# Reading side-chain changes at a nanobody–isomerase interface

The target is a eukaryotic peptidylprolyl isomerase, or possibly one domain of it.

Target sequence: MQTTGSGIQYQVTKQGDGGAKPPKGTKVKAHYTGWLKGFNDGPAFDSSRTKGRFFEFQAGVGQVIPGWDEMICDMTKGEARNIILPPNMAYGSRGAGGVIPPNATLYFEMELVDF

Starting binder, a 126-residue nanobody: EVQLVESGGGLVQAGDSLRLSCTASGRTSSVRRTAWFRQAPGKEREFVSVILLSDGRTDYADSVRGRFSISADSAKNTVYLQMNSLKPEDTAVYYCAVSGRSRFDDDYGLLYFLHWGQGTQVTVSS

Modelled complex:
Amino acid sequence: MQTTGSGIQYQVTKQGDGGAKPPKGTKVKAHYTGWLKGFNDGPAFDSSRTKGRFFEFQAGVGQVIPGWDEMICDMTKGEARNIILPPNMAYGSRGAGGVIPPNATLYFEMELVDF
Amino acid sequence: EVQLVESGGGLVQAGDSLRLSCTASGRTSSVRRTAWFRQAPGKEREFVSVILLSDGRTDYADSVRGRFSISADSAKNTVYLQMNSLKPEDTAVYYCAVSGRSRFDDDYGLLYFLHWGQGTQVTVSS
């Protein structure tokens, strides 16, 4: 795994097309699965794949947690990554709705499907 | 930089009404919709209701449609959940959450809602 200056650890699991990366504000289509304990460790807390719909958002503008914005803007179409987000790049000390506890490190597989 | 505080929870009897409030502070201009979720002991979190702040459109889970009503007071940065005809099955911790998205075509997944409150307990006794 590589570690970014922001403290995100990531591993490219599928190569993208090597072309353009999404400019800030670009609408992207992604897939993900998220875990609290580790990749494929216990039940996922959420997944777009089980819902049969893309996760769609504007990249790099704060519509998603900071770790997602940083990662998605660095990917090319078709690329997938395993990522480990420290709390300050995720939901921080507040957590999320009884699902994500305070100060949680999050594990995601993520894929940039299209943009 | 958006902070949410829920209030209005409590212990009530079946058939009673209760109104929850979700007040937002900080950089609220990025908030496009506010939703309520709930989680009962031993159960998964479920969607309850959502309001789009731009035009006031609302949506509800089938389990609460016709009994619950969501509304917004933009002057107070507050979204309300009016809960009528409460049942013991409505017992849960209720959370508000906000999103920068302005449409209903998603599945209300966790990642769409960037900021969450700490929750308020609603208990409905028979």
């Amino acid at each position: 795994m590589q570690t970014t200056g922001s403290g995100i650890q990531y591993q490219v699991t599928k190569q993208g097309d090597g072309g353009a990366k999404p400019p800030k504000g670009t609408k992207v289509k992604a897939h993900y699965t998220g875990w609290l304990k580790g990749f494929n460790d216990g039940p996922a807390f959420d997944s777009s794949r089980t819902k049969g719909r893309f996760f769609e958002f504007q990249a790099g503008v704060g519509q998603v947690i900071p770790g997602w914005d940083e990662m998605i803007c660095d990917m090319t179409k078709g690329e997938a990554r395993n990522i480990i987000l420290p709390p300050n790049m995720a939901y921080g000390s507040r957590g999320a709705g009884g699902v994500i506890p305070p100060n949680a490190t999050l594990y995601f597989e993520m894929e940039l499907v299209d943009f | 930089e958006v902070q949410l505080v829920e209030s209005g929870g409590g212990l009530v009897q079946a058939g009673d009404s209760l109104r929850l409030s979700c007040t937002a502070s900080g950089r609220t201009s990025s908030v496009r919709r506010t939703a309520w979720f709930r989680q009962a002991p031993g159960k998964e979190r479920e969607f309850v209701s959502v309001i789009l702040l731009s035009d006031g459109r609302t949506d509800y889970a089938d389990s609460v449609r016709g009994r619950f009503s969501i509304s917004a007071d933009s002057a107070k940065n507050t979204v309300y959940l009016q809960m009528n005809s409460l049942k013991p099955e409505d017992t849960a911790v209720y959370y508000c959450a906000v999103s920068g998205r302005s449409r209903f075509d998603d599945d209300y997944g966790l990642l769409y809602f960037l900021h969450w409150g700490q929750g308020t307990q609603v208990t409905v006794s028979s």

Numbering runs sequentially along each chain and follows no antibody scheme. All structures and binding changes here are computed predictions, not experimental observations.

The site is an aromatic pocket lined by target Tyr32, Phe55, Trp68, Tyr91 and Phe108. Around it lie the target's Val64 and Ile65, a loop from Arg94 to Ile100, and charged residues including Asp46, Lys51, Arg53 and Glu56. The nanobody engages mainly through its CDR3 loop, with Leu111 in the pocket and Leu110, Tyr112 and Leu114 nearby. Its framework meets the target's 94–100 loop.

Each design makes CDR3 substitutions in the parent sequence, meaning the best binder so far.

## Design 1: Asp106Ser, Leu111Glu, Tyr112Phe

This set is predicted to underperform the parent sequence by a wide margin. No reliable binding geometry emerges, so the new contacts are unknown. In the parent, binder Asp106 only grazes target Arg53, Leu111 fills the pocket and Tyr112 rests against target Phe55. Burying a charge at 111 is a likely problem, though the substitutions cannot be separated here.

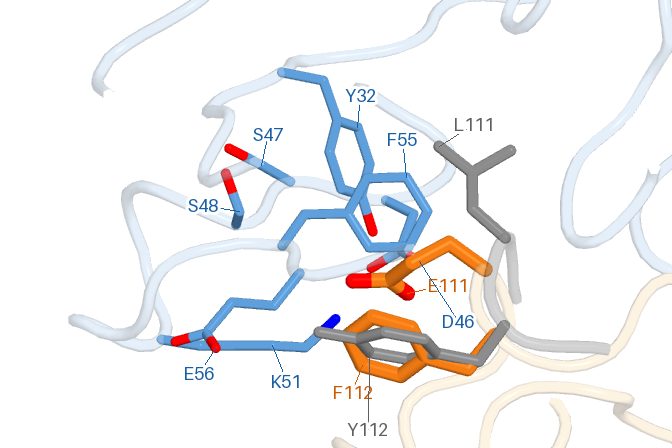
Leu111Glu and Tyr112Phe overlaid on the earlier pose near target Tyr32, Phe55 and Glu56, with old side chains gray, new ones orange and target residues blue. The close-ups each come from a single predicted structure, whose polar contacts are dashed; the description keeps to bonds found in a majority of the models.

## Design 2: Leu111Asn

In the model, Leu111Asn seems to hurt binding severely. The complex again cannot be placed with confidence. Asparagine is about the size of leucine, but its amide needs hydrogen-bond partners, which suggests that polarity suits the target's aromatic pocket poorly even without a charge.

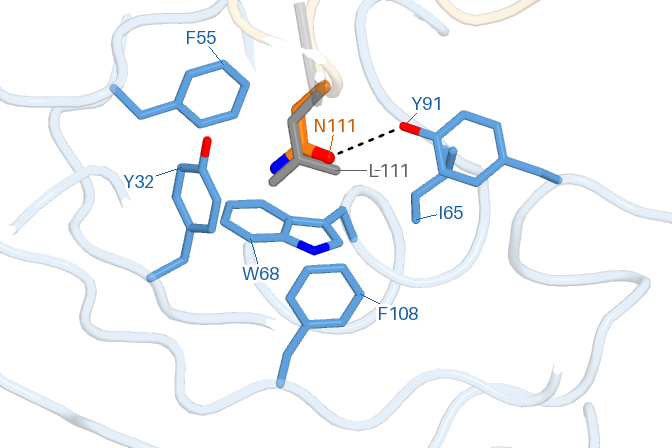
Leu111Asn among target Tyr32, Phe55, Trp68, Tyr91 and Phe108.

## Design 3: Tyr112Trp

Adding Tyr112Trp should make binding weaker, according to the prediction. Tryptophan spreads across target Phe55, Glu56, Phe57 and Gln63 but gives up tyrosine's hydrogen bond to the Glu56 backbone. Binder Leu111 also loses target Tyr91, and binder Leu114 loses target Ile65. The larger ring may gain its contacts by unseating its neighbors.

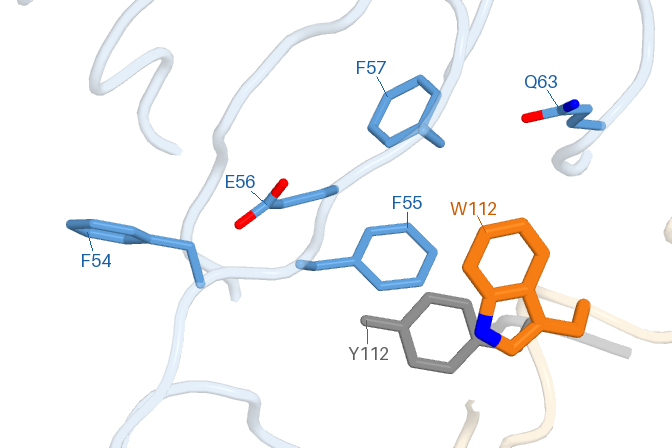
Tyr112Trp beside target Phe55, Glu56, Phe57 and Gln63.

## Design 4: Asp107Gln, Leu110Met, Leu114Ser

This combination is computed to fall far short of the parent sequence. It yields no dependable pose. The substitutions remove the charge that pairs with target Lys51, reshape the side chain touching target Phe45 and Ile100, and put a small polar residue by target Val64 and Ile65. Any of these could contribute.

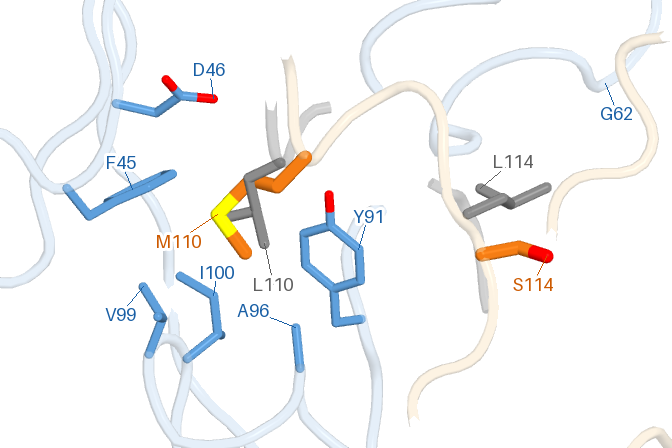
Leu110Met and Leu114Ser near target Phe45, Gly62, Tyr91 and Ile100.

## Design 5: Gly100Arg, Gly109Phe, Tyr112Leu

Together these seem to help predicted binding, and the design becomes the parent sequence. Both glycines hardly reached the target. Now binder Arg100 hydrogen-bonds to the backbone of target Val61, and Phe109 lies against target Tyr32, Ser48, Lys51 and Phe55. Binder Leu112 keeps the Phe55 contact without tyrosine's hydrogen bond, while Asp107 gains a salt bridge to target Arg53. Wider coverage of the pocket rim may explain the gain, but no single substitution can take the credit.

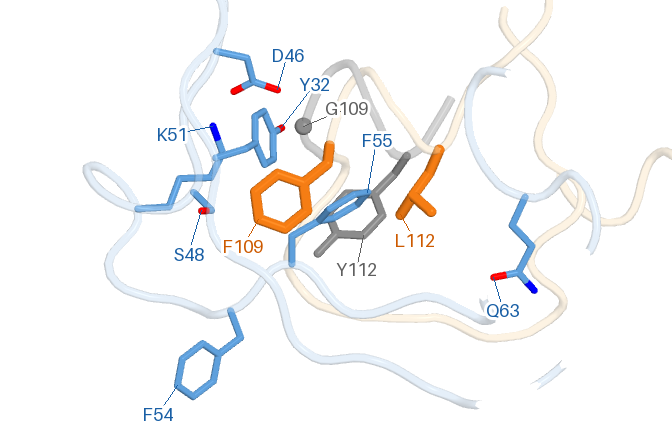
Gly109Phe and Tyr112Leu near target Tyr32, Ser48, Lys51 and Phe55.

## Design 6: Arg100Gly, Leu110Trp, Leu111Val

These substitutions are expected to make binding much weaker. The model finds no convincing arrangement for the pair. Glycine removes the side chain that bonded to target Val61, tryptophan adds bulk by target Phe45 and Ile100, and valine shortens the pocket residue. Their individual costs are unknown.

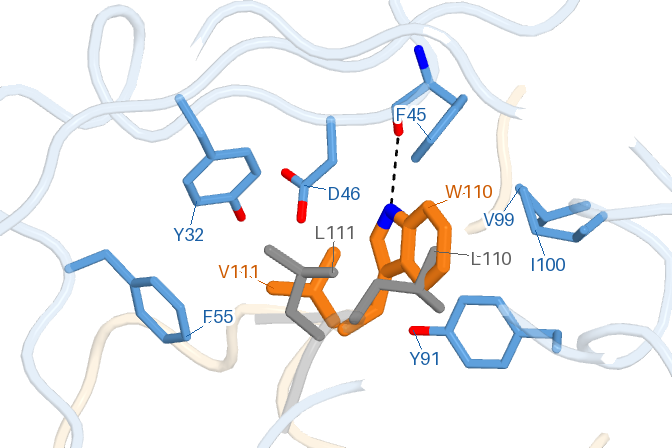
Leu110Trp and Leu111Val near target Tyr32, Phe45, Phe55, Tyr91 and Ile100.

## Design 7: Asp107Tyr, Phe109Tyr, Leu110Glu

The prediction puts this design far behind the parent sequence. Binder Tyr109 retains phenylalanine's contacts and adds hydrogen bonds to the backbone of target Arg53 and Phe54. However, Tyr107 forfeits the Arg53 salt bridge and finds no stable partner, while Glu110 trades nonpolar packing for a place near negatively charged target Asp46. Those costs plausibly outweigh the new bonds.

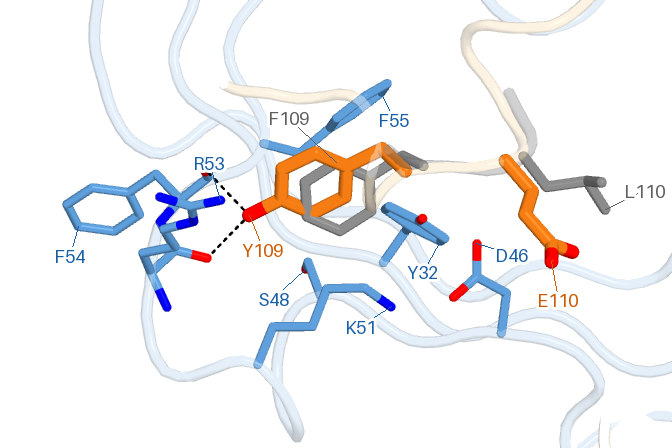
Phe109Tyr and Leu110Glu near target Asp46, Arg53, Phe54 and Phe55.

## Design 8: Leu111Pro

Leu111Pro seems to hurt binding in the model. Proline still meets target Tyr32, Phe55 and Trp68, and gains a Val64 contact and a backbone hydrogen bond with Ile65. It loses leucine's packing with target Ile65 and Phe108. Its compact ring probably suits the pocket's chemistry but fills it less fully.

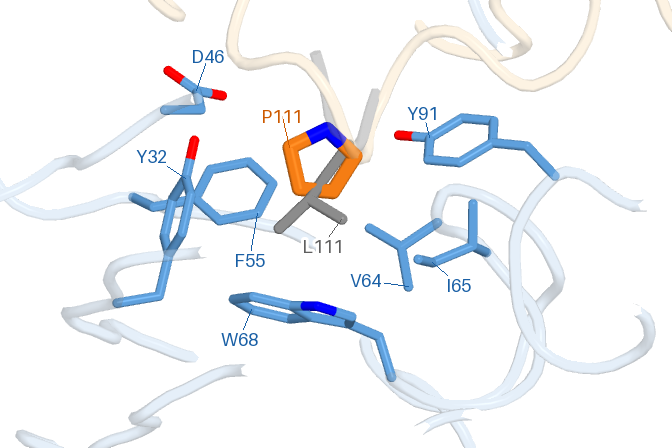
Leu111Pro among target Tyr32, Phe55, Val64, Ile65 and Trp68.

## Design 9: Arg101Leu, Leu110Glu, Leu111Val

With these substitutions, predicted binding is much weaker. Binder Leu101 touches target Gln63 but cannot make arginine's hydrogen bond to the target Glu56 backbone. Glu110 again brings a like charge near target Asp46, and Val111 no longer reaches target Ile65 or Trp68. Repulsion and an underfilled pocket are both reasonable explanations.

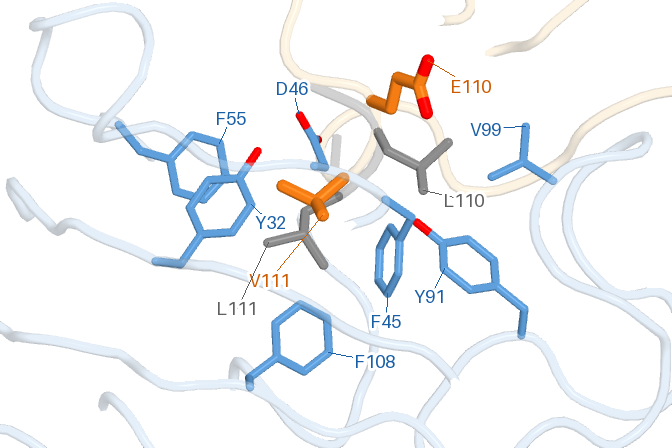
Leu111Val and Leu110Glu near target Tyr32, Asp46, Phe55 and Phe108.

## Design 10: Phe113Leu

This design is predicted to underperform the parent sequence badly. Either side chain only brushes target Tyr91, so the contacts do not explain the loss. Binder Phe113 may support the shape of CDR3 from within the nanobody.

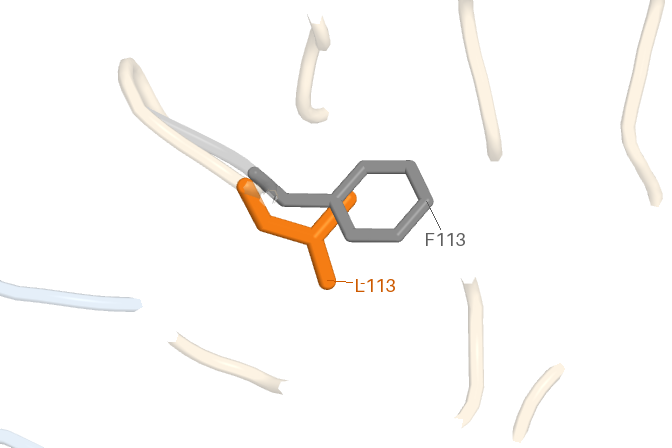
Phe113Leu, with no target residue close enough to be drawn.

## Design 11: Arg101Tyr, Phe109Gly, Leu111Ile

The set seems to hurt modeled binding greatly. Binder Tyr101 preserves the hydrogen bond to the target Glu56 backbone, and Ile111 keeps leucine's pocket partners while adding a backbone hydrogen bond to target Tyr91. Gly109 largely loses touch with the rim. Glycine's flexibility or isoleucine's different branching could be responsible, and the change at 101 is not ruled out.

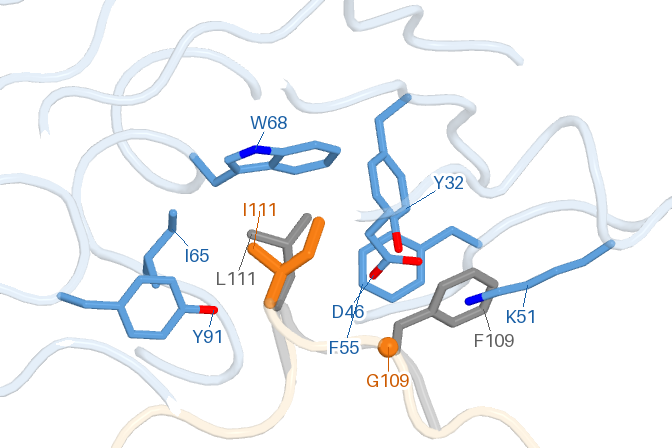
Leu111Ile and Phe109Gly near target Tyr32, Lys51, Phe55 and Trp68.

## Design 12: Leu114Pro

Adding Leu114Pro is expected to make binding tighter, so it enters the parent sequence. Proline touches target Gln63, Val64 and Ile65, just as leucine did. Elsewhere, binder Leu4 gains a backbone hydrogen bond to target Arg94 and Arg101 bonds to target Gln63, while Arg100 trades its bond to target Val61 for contact with Gly62. Proline restricts the backbone, so it may hold CDR3 in a favorable shape.

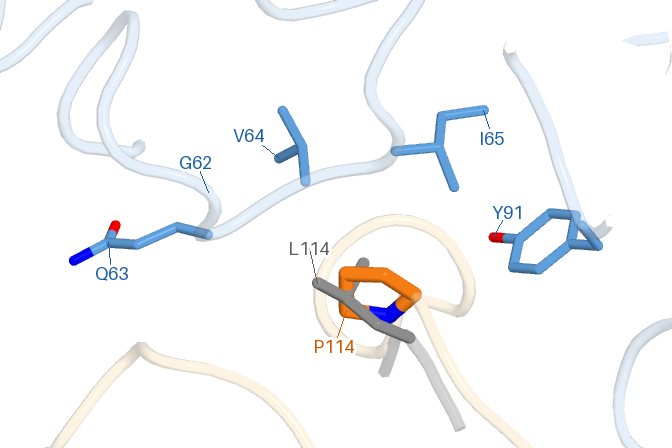
Leu114Pro beside target Gln63, Val64 and Ile65.

## Design 13: Phe109Leu, Leu110Ile, Leu111Phe

This trio is computed to trail the parent sequence by a long way. Binder Leu109 loses target Tyr32 and Ser48, and Ile110 exchanges target Phe45, Ala96 and Ile100 for Val99. Phe111 meets the same pocket residues as leucine but lacks the backbone hydrogen bond to target Tyr91. All three remain hydrophobic, which suggests that shape matters too.

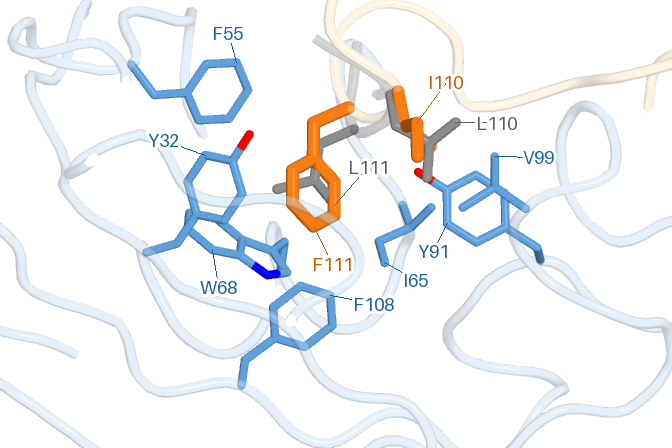
Leu111Phe and Leu110Ile near target Phe55, Trp68, Tyr91 and Val99.

## Design 14: Leu111Glu

On its own, Leu111Glu seems to hurt predicted binding severely. Glutamate stays by target Tyr32, Phe55 and Phe108 but loses Ile65, Trp68 and the backbone hydrogen bond to Tyr91. Binder Arg45 gains a salt bridge to target Asp46, apparently too little to pay for moving a carboxylate from water into an aromatic pocket.

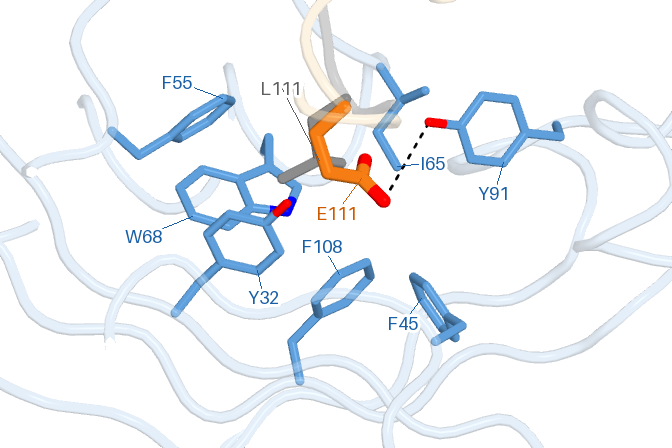
Leu111Glu among target Tyr32, Phe55, Ile65, Trp68 and Phe108.

## Design 15: Arg100Ala, Asp107Glu, Phe109Pro

Making these substitutions should tighten binding in the model, and all three join the parent sequence. Binder Ala100 keeps the contact with target Gly62. The longer Glu107 forms salt bridges with both target Lys51 and Arg53, where aspartate paired only with Arg53. Pro109 retains just target Phe55, so a broad ring at 109 appears dispensable in this setting. Better charge pairing and a stiffer loop may both contribute, though neither is isolated.

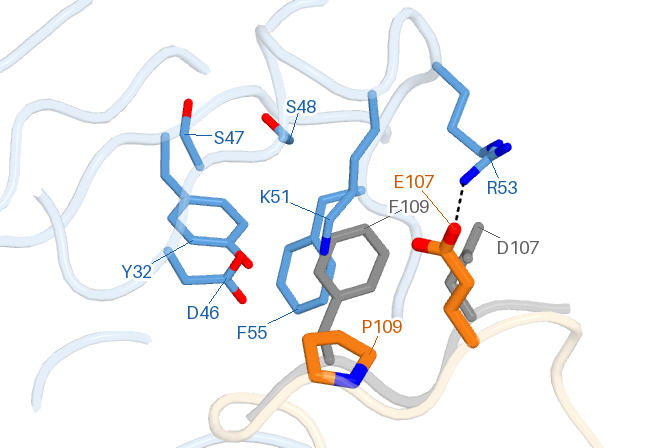
Phe109Pro and Asp107Glu near target Lys51, Arg53 and Phe55.

## Design 16: Leu110Phe

This design is predicted to underperform the parent sequence. Phenylalanine keeps the backbone hydrogen bond to target Tyr91 and the contact with Val99, but swaps target Ile100 for Ala96. Binder Arg45 also loses its contact with Val99. The ring probably fits this target loop less well than leucine does.

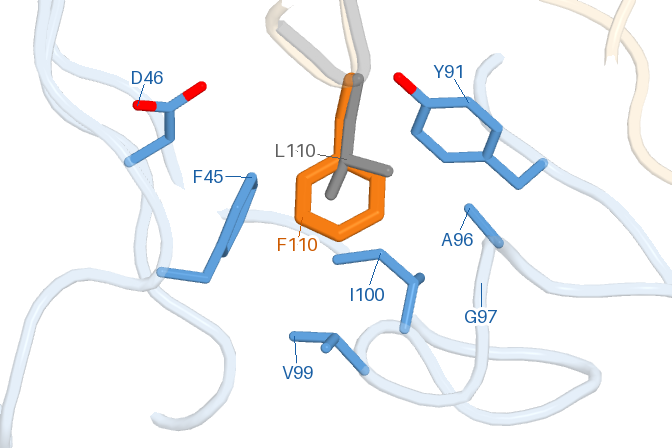
Leu110Phe near target Tyr91, Ala96, Val99 and Ile100.

## The resulting binder

Design 15 is the best overall, with a confidently modeled interface and far better predicted binding than the start. Its net substitutions are Gly100Ala, Asp107Glu, Gly109Pro, Tyr112Leu and Leu114Pro.

Final sequence: EVQLVESGGGLVQAGDSLRLSCTASGRTSSVRRTAWFRQAPGKEREFVSVILLSDGRTDYADSVRGRFSISADSAKNTVYLQMNSLKPEDTAVYYCAVSARSRFDDEYPLLLFPHWGQGTQVTVSS

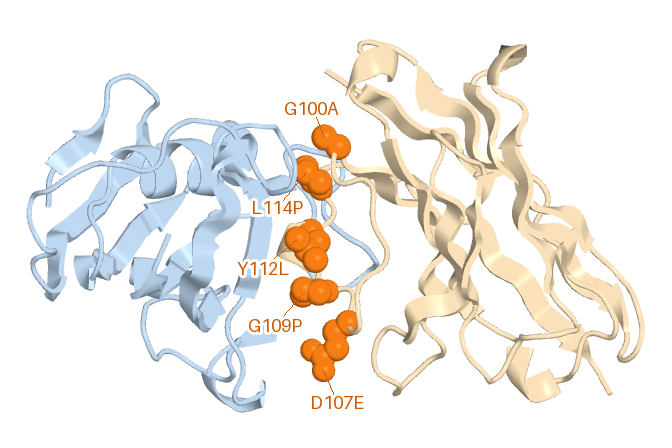
The whole final complex, with the target pale blue, the binder pale orange and side chains that differ from the start as orange spheres.

## What this target wants

The predictions favor leucine at binder position 111, filling the pocket of target Tyr32, Phe55, Ile65, Trp68 and Phe108. Polar or charged residues there are strongly disfavored, and proline also falls short. Leucine is preferred at 110 too, against target Val99 and Ile100. Every design replacing it does worse, although only phenylalanine is tested alone.

Around that core, the models favor proline at 114, beside target Val64 and Ile65, and retaining Phe113 despite its minimal target contact. With less certainty, because they arrive in groups, they favor glutamate at 107 facing target Lys51 and Arg53, and compact nonpolar Pro109 and Leu112 against target Phe55. Binder Arg101 supplies hydrogen bonds to target Glu56 and Gln63, and framework Trp116 rests against the target's 94–100 loop.

The predictions argue against burying polar groups in the pocket, placing an acid near target Asp46, and adding bulky rings at 110 or 112 in the hope that more contact will mean a better fit.